# Substitutions in a minibinder against the thioesterase YigI

The target was the bacterial medium/long-chain acyl-CoA thioesterase YigI.

Target sequence: MQVGDPISEEIIIRARESFARQGLMAHLGVEITEVRAGIVKLRLPFRPELTQQHGYFHAGGTSAIADSAGGYAGFTLFPEGSSVLTVEFKLNLISPAQGNYLEAVGRVIKNGRTLTICQLDVWGVDGKRRKHVATGMQTLICLHDTPDLPASR

Starting binder sequence: SEFDVSEEELDETLEINKEELKKQVKKFKDADDGGGLQFIIVFQLPNPRLRKELADFLKELLS

The two are predicted to dock like this:
């Protein structure tokens, strides 16, 4: 299976169910728009509550969707019965985050035995205009013995 | 250690991160947008080598 290939409905359902349990993504109103082997795309619709003091998307929103896009991109390649955590990520904020929505793309560039490296990219989208607003790298860890399950209270 | 990762896999992970970060910085440092090199770095799980080497590398790269 190569990065970008279609994946089974079972893997898609697992990814979507895990994503639905991310309270921050639900709070922000983030939606998954595409799931492929090692690639996940997320959309963050604009709302005034998501802005910084000049009216752009706050970098917290940009970084949150980049992190989750890469996390689930890696998750699509992990064995059943494992889970994903972000070890670290770095984002270069290359343009003001503007648009009707932001699109984050997480893409696996190396799927190691335990560590996975993703490229992260975020665009501001306004109609047919699409501007690259952030780019970066992320390291994920596969928790081989920890299933992706709801948190204990 | 916090996670069971071989030194070989850590070495490879660091090499790939550094190489790709260098490409990204070169691309946008040469760009005309003056403000395109503002990094946010987030370390969520402790791994001393990843944290130190990536942070040091980025400091050097952006200097």
């Amino acid at each position: 299976m190569q990065v970008g290939d279609p994946i089974s409905e079972e893997i898609i359902i697992r990814a979507r169910e895990s994503f639905a349990r991310q309270g921050l993504m639900a709070h922000l109103g983030v939606e998954i728009t595409e799931v492929r082997a090692g690639i996940v795309k997320l959309r963050l619709p604009f709302r005034p509550e998501l802005t910084q003091q000049h009216g752009y998307f706050h970098a917290g929103g940009t970084s949150a969707i980049a992190d989750s896009a890469g996390g689930y991109a890696g998750f699509t390649l992990f064995p059943e019965g494992s889970s994903v955590l972000t070890v670290e990520f770095k984002l270069n904020l290359i343009s003001p985050a503007q648009g009707n929505y932001l699109e984050a793309v997480g893409r696996v560039i190396k799927n190691g035995r335990t560590l996975t490296i993703c490229q992260l990219d975020v665009w501001g989208v306004d109609g047919k205009r699409r501007k690259h607003v952030a780019t970066g790298m992320q390291t994920l860890i596969c928790l081989h013995d920890t299933p992706d399950l709801p948190a204990s209270r | 250690s916090e996670f069971d990762v071989s030194e070989e896999e850590l070495d490879e992970t660091l090499e790939i991160n550094k190489e790709e970060l260098k490409k990204q910085v070169k691309k946008f440092k040469d760009a005309d947008d003056g403000g395109g090199l503002q990094f946010i770095i987030v370390f969520q799980l402790p791994n001393p080598r990843l944290r130190k080497e990536l942070a040091d590398f980025l400091k050097e790269l952006l200097s």

All structures and binding effects below were computed, and none was measured in an experiment.

## The first helix and the paired strand

The first mutant changed binder serine 6 to proline, asparagine 17 to glutamate and leucine 45 to alanine. Ser6 had no stable contact, Asn17 hydrogen-bonded to target Lys90 and Thr139, and Leu45 lay against target Leu85 and Val87. The predicted verdict was detrimental, so the starting design remained the template, meaning the best design so far. Glu17 formed a salt bridge with Lys90 but sat near the target's negative Glu88, while Ala45 no longer reached Leu85. Either charge repulsion or lost packing could have been responsible.

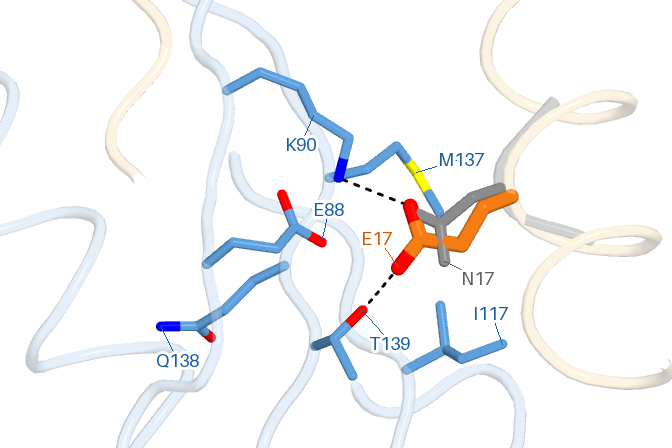
Asparagine 17 to glutamate near target Glu88, Lys90 and Thr139, with the old side chain gray, the new one orange and target residues blue. The close-ups each come from a single predicted structure, whose polar contacts are dashed; the description keeps to bonds found in a majority of the models.

Next came leucine 37 to isoleucine, in a binder loop grazing target Asn92, and isoleucine 41 to proline, on the strand beside target Lys90. The models showed a regression from the template. Ile37 still grazed Asn92, but Pro41 made only faint contact with target Phe89 and Lys90. Proline lacks an amide hydrogen and fits strands poorly, so it may have strained the segment that paired with the target's backbone.

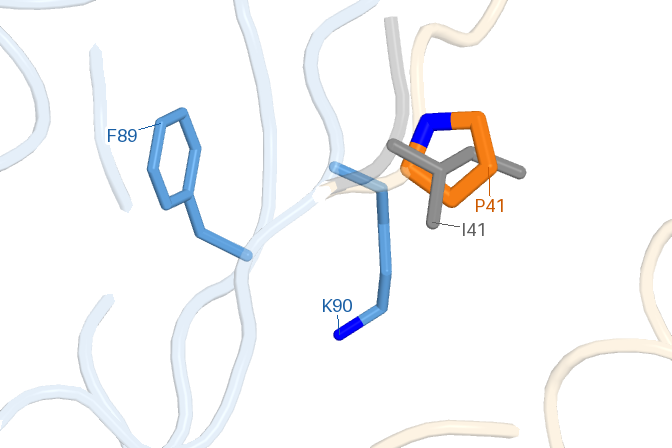
Isoleucine 41 to proline, beside target Phe89 and Lys90.

The third mutant combined glutamate 9 to valine, phenylalanine 39 to serine and phenylalanine 43 to histidine. Binder Glu9 had hydrogen-bonded to the backbone of target Arg113, Thr114 and Leu115. On the strand, Phe39 had covered target Lys90, Leu91 and Asn92, and Phe43 had met target Glu88. Grafting these onto the template greatly loosened its predicted grip. No reliable pose emerged, so I could only infer that removing a polar anchor and two phenyl rings cost too much at once.

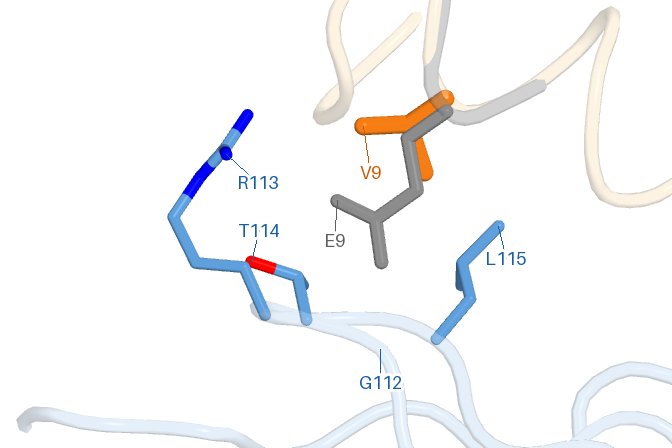
Glutamate 9 to valine, overlaid on the template's pose beside target Gly112 through Leu115.

Another mutant changed glutamate 9 to glycine, leucine 10 to valine and phenylalanine 43 to asparagine. Binder Glu9 and Phe43 had the contacts just described, and Leu10 only brushed target Leu115. Predicted binding went sharply downward, again without a trustworthy pose. Glycine and valine may have weakened the helix. This mutant and the previous one both altered positions 9 and 43, but neither separated their effects.

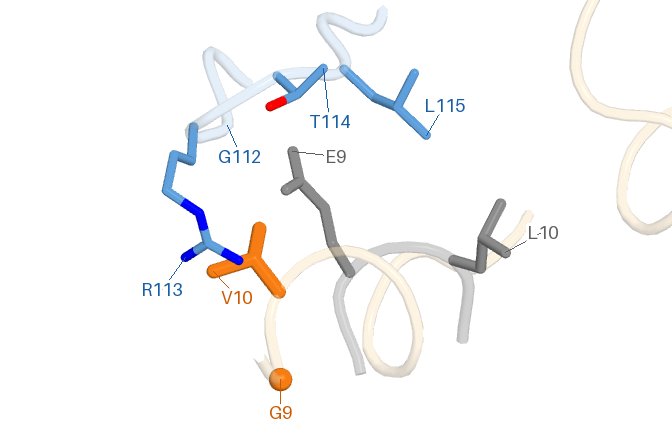
Glutamate 9 to glycine and leucine 10 to valine, overlaid on the template's pose beside target Gly112 through Leu115.

## The helix face and the loops flanking the strand

The fifth mutant paired glutamate 20 to methionine with asparagine 47 to isoleucine. Binder Glu20 rested on target Met137 from the first helix, while Asn47, in the loop after the strand, had no lasting contact. The computed outcome was an improvement, and this became the template. Met20 reached target Ile109 as well as Met137, and Ile47 settled against target Val87. Both substitutions put nonpolar side chains against nonpolar surface, which probably helped, though their shares could not be separated.

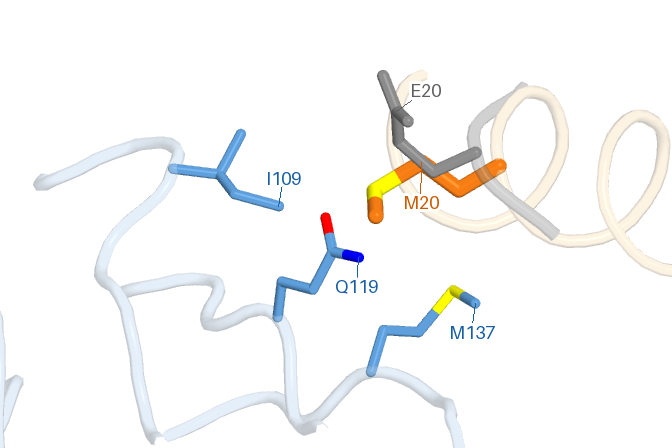
Glutamate 20 to methionine, with target Ile109, Gln119 and Met137.

On that template came phenylalanine 28 to serine and leucine 37 to phenylalanine. Binder Phe28, late in the first helix, lay against target Ile94 and Thr135, and Leu37 skimmed target Asn92. The pair was predicted to be detrimental. Both new side chains made only glancing contact with Asn92, and binder Gln38 lost its hydrogen bond to that residue. Serine was probably too small to replace the ring's packing in this setting.

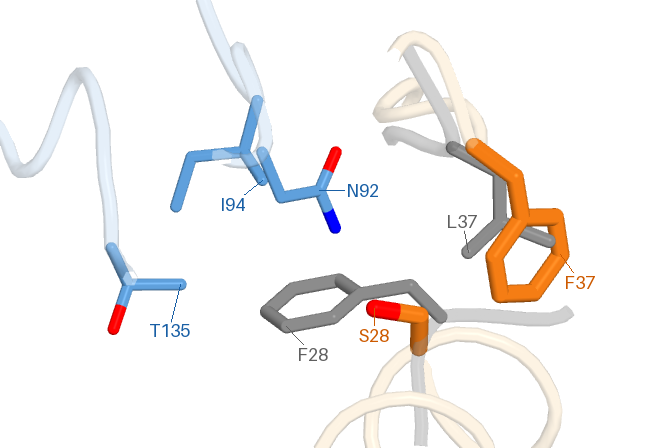
Phenylalanine 28 to serine and leucine 37 to phenylalanine, with target Asn92, Ile94 and Thr135.

## The strand and its neighbors

Two strand substitutions followed, phenylalanine 39 to isoleucine and valine 42 to leucine. Binder Phe39 spanned target Lys90 through Asn92, and Val42 met target Phe89 through both packing and backbone hydrogen bonding. The prediction was a step back from the template. Leu42 preserved both interactions, but Ile39 retained only Asn92, and binder Phe28 slipped off target Thr135. Reduced coverage around position 39 was a plausible cause, although the bulkier Leu42 could not be excluded.

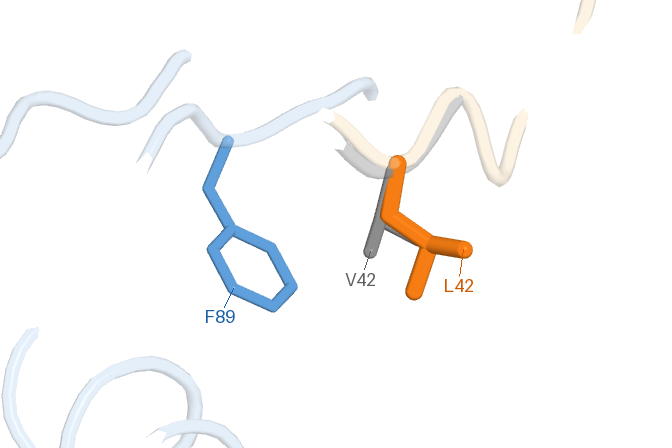
Valine 42 to leucine, beside target Phe89.

The eighth mutant changed glycine 36 to leucine and leucine 45 to tyrosine, in the loops at either end of the strand. Binder Gly36 lightly touched target Asn92 through Ile94, and Leu45 contacted target Leu85 and Val87. Adding these left the modeled grip unchanged, and neither was kept. Leu36 stayed peripheral, while Tyr45 added packing against target Ile141 and a backbone hydrogen bond with target Thr86. The contacts did not explain why these additions brought no gain.

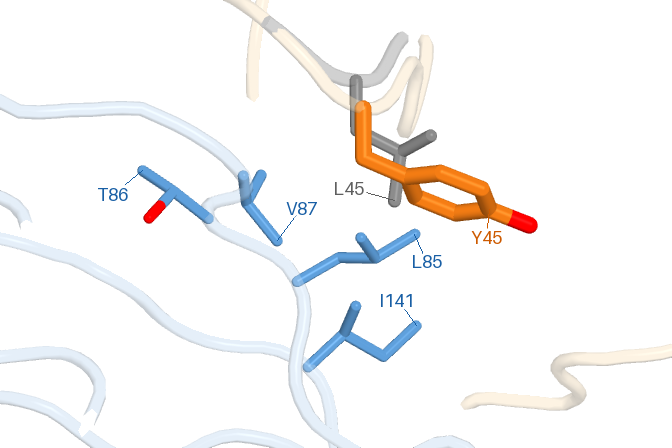
Leucine 45 to tyrosine, with target Leu85, Thr86, Val87 and Ile141.

Then came asparagine 17 to leucine, phenylalanine 39 to methionine and glutamine 44 to asparagine. Binder Asn17 bonded to target Lys90 and Thr139, Phe39 lay across target Lys90 through Asn92, and Gln44 touched target Thr86 while pairing with the backbone of Val87. The direction of predicted binding was downward. Leu17 traded its hydrogen bonds for packing against target Ile117 and Met137, Met39 touched only Lys90, and Asn44 gained a hydrogen bond to the Thr86 backbone. Depriving Lys90 and Thr139 of a polar partner may have outweighed the new contacts.

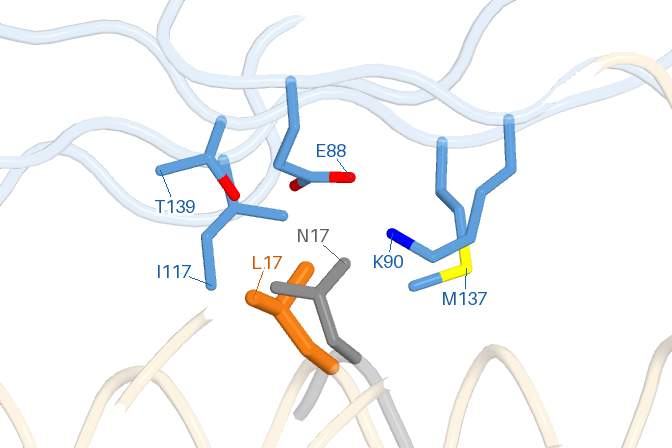
Asparagine 17 to leucine, with target Lys90, Ile117, Met137 and Thr139.

The tenth mutant also carried phenylalanine 39 to methionine and glutamine 44 to asparagine, now with isoleucine 41 to valine, where the old side chain leaned on target Lys90. The result for modeled engagement was an improvement, and all three entered the template. Met39 and Val41 both contacted Lys90, and Asn44 again bonded to the target's Thr86 backbone, which its shorter amide may have suited. Binder Gln24 also gained a hydrogen bond to target Asn92, and binder Leu50 reached target Glu88. The contrast with the previous mutant pointed to keeping Asn17, introducing Val41, or both.

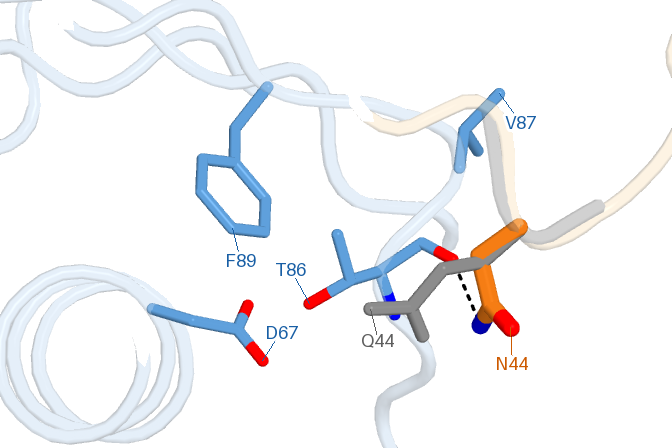
Glutamine 44 to asparagine, with target Asp67, Thr86, Val87 and Phe89.

## Along the first helix

Glutamate 9 to valine was next tried with isoleucine 16 to aspartate. Binder Glu9 held the backbone of target Arg113 through Leu115, and Ile16 sat against target Lys110 and Ile117. The computed verdict was unfavorable. Val9 touched only Leu115, its side chain unable to hydrogen-bond, while Asp16 kept both neighbors and formed a salt bridge with Lys110. That bridge apparently could not offset the lost anchor, or the cost of placing a charge beside Ile117. A pose survived here, suggesting that Val9 alone had not caused the third mutant's collapse.

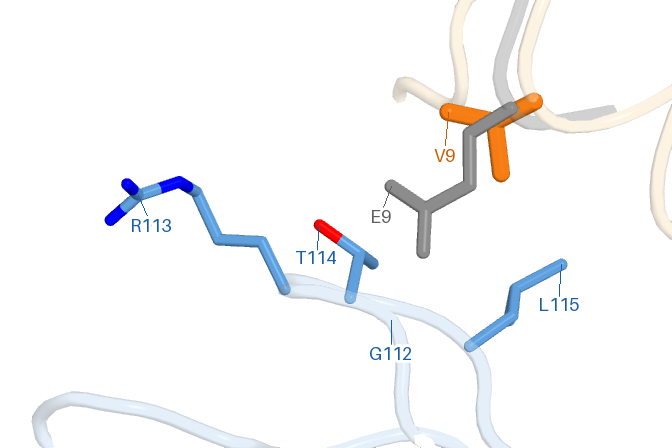
Glutamate 9 to valine, with target Gly112, Arg113, Thr114 and Leu115.

The twelfth mutant combined phenylalanine 3 to tyrosine, asparagine 17 to leucine and phenylalanine 28 to serine. Near the binder's N terminus, Phe3 touched target Ile141. Asn17 bonded to target Lys90 and Thr139, and Phe28 covered target Ile94 and Thr135. This was a predicted regression from the template. Tyr3 additionally reached target Leu143, but Leu17 again exchanged hydrogen bonds for nonpolar contact, and Ser28 scarcely reached the target. The losses along the helix seemed the likelier cause.

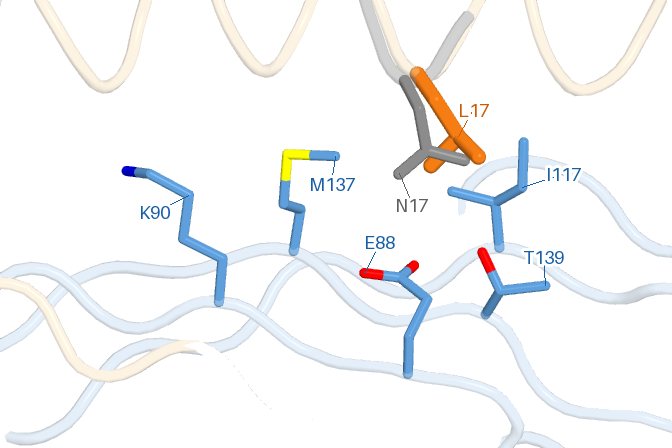
Asparagine 17 to leucine, among target Glu88, Lys90, Ile117, Met137 and Thr139.

Asparagine 17 to leucine and phenylalanine 28 to serine then appeared with proline 46 to leucine. The helix residues started with the same contacts, and binder Pro46 had no consistent target partner. Together, the substitutions loosened the template's predicted grip severely. Leu17 behaved as before, Ser28 hydrogen-bonded to target Asn92, and Leu46 grazed target Leu85 and Ile141. Neighboring binder Leu45 lost both its Leu85 contact and its backbone bond to target Val87, so the rigid proline may have been holding that loop in position.

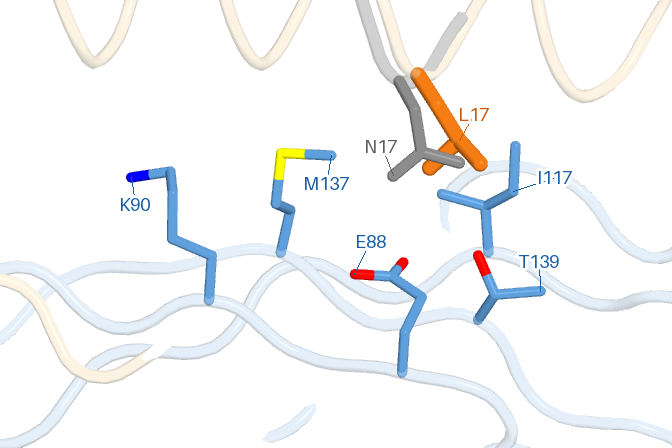
Asparagine 17 to leucine, shown with target Lys90, Ile117, Met137 and Thr139.

## Around target Asn92 and Ile94

The fourteenth mutant changed leucine 37 to phenylalanine and arginine 51 to glutamate. In this template binder Leu37 rested on target Asn92, while Arg51, in the second helix, made no persistent contact. Predicted binding moved in neither direction, and the template stayed. Phe37 kept the Asn92 contact and Glu51 remained unengaged, although binder Met39 lost touch with target Lys90. Both substituted positions seemed tolerant, probably because they contributed little to the interface.

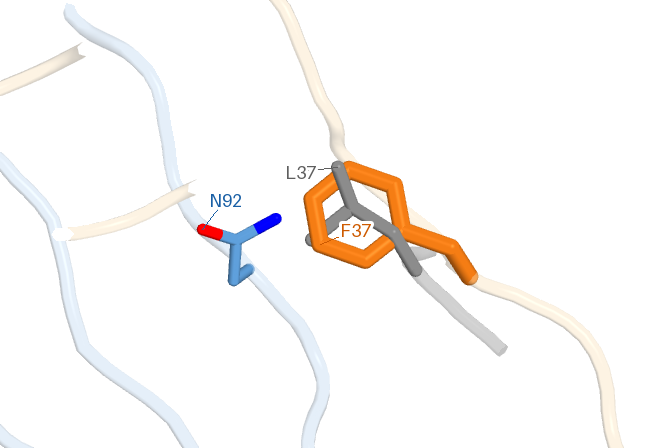
Leucine 37 to phenylalanine, beside target Asn92.

Another combination was aspartate 4 to lysine, phenylalanine 28 to aspartate and methionine 39 to isoleucine. Binder Asp4 skirted target Arg113 and Thr114, Phe28 lay on target Ile94 and Thr135, and Met39 met target Lys90. The modeled outcome was a loss. Lys4 only brushed Thr114, and Ile39 contacted Lys90 and target Asn92. Asp28 hydrogen-bonded to Asn92, while binder Gln24 lost its own bond there. The missing ring may have mattered, but isoleucine at 39 had also appeared in an earlier setback.

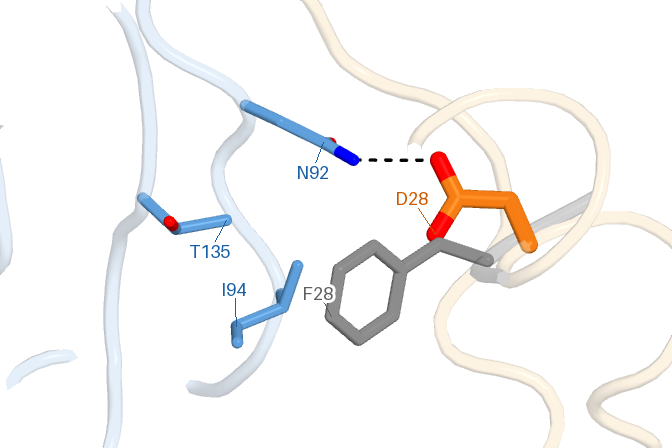
Phenylalanine 28 to aspartate, with target Asn92, Ile94 and Thr135.

The sixteenth mutant joined phenylalanine 3 to tyrosine, phenylalanine 28 to serine and leucine 37 to phenylalanine. On the target, the old residues touched Ile141, the Ile94 and Thr135 patch, and Asn92, respectively. The combination was predicted to be inconsequential and was not kept. Tyr3 stayed on Ile141, Ser28 grazed Ile94, Phe37 skimmed Asn92 and target Leu93, and binder Leu58 gained contact with target Lys90. Phe28 was therefore dispensable in this setting, for reasons the contacts left unclear. That made Leu17 the stronger suspect in the twelfth mutant, which shared Tyr3 and Ser28.

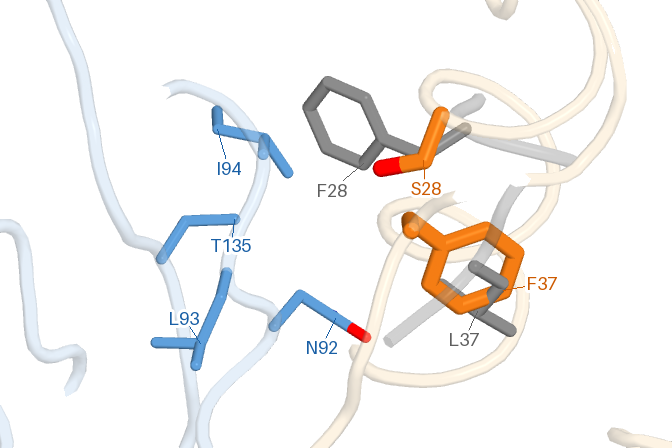
Phenylalanine 28 to serine and leucine 37 to phenylalanine, with target Asn92, Leu93, Ile94 and Thr135.

## The whole interface

The best design was the tenth mutant, carrying Met20, Met39, Val41, Asn44 and Ile47. It was predicted to bind far better than the starting design, with a confidently modeled interface.

Final binder sequence: SEFDVSEEELDETLEINKEMLKKQVKKFKDADDGGGLQMIVVFNLPIPRLRKELADFLKELLS

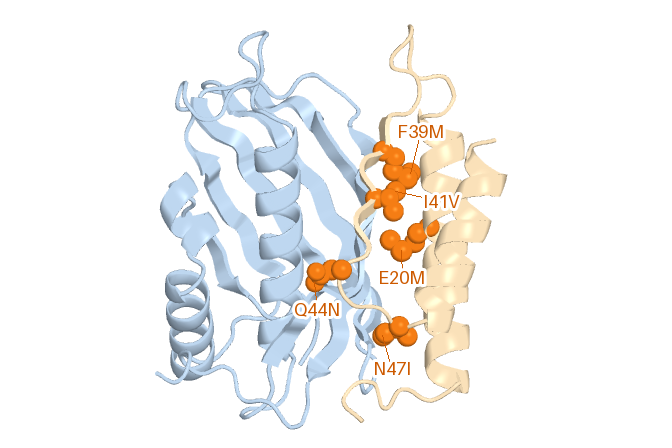
The final complex, with the target pale blue, the binder pale orange and side chains that differ from the start as orange spheres.

The predictions favored a binder whose residues 38 to 45 paired, backbone to backbone, with target Val87, Phe89, Leu91 and Leu93. Along that stretch, the best design had nonpolar Met39 and Val41 beside target Lys90, aromatic Phe43 against target Glu88, a short amide at 44 and leucine at 45. Nonpolar side chains at binder positions 20 and 47, facing target Met137 and Val87, were favored as a pair.

On the first helix, the models preferred two polar anchors: Glu9 for the target backbone at Arg113 through Leu115, and neutral Asn17 for target Lys90 and Thr139. Binder Ile16 and Leu21 supplied nonpolar packing, and Phe28 was the safer choice over target Ile94, though not always necessary.

The predictions disfavored combinations that replaced either anchor or Phe43, put proline in the strand, placed isoleucine at 39, shrank Leu45 or removed Pro46. Extra bulk at binder positions 36, 37 and 45 brought no predicted gain. Because every mutant carried several substitutions, each of these single-position preferences remained an inference.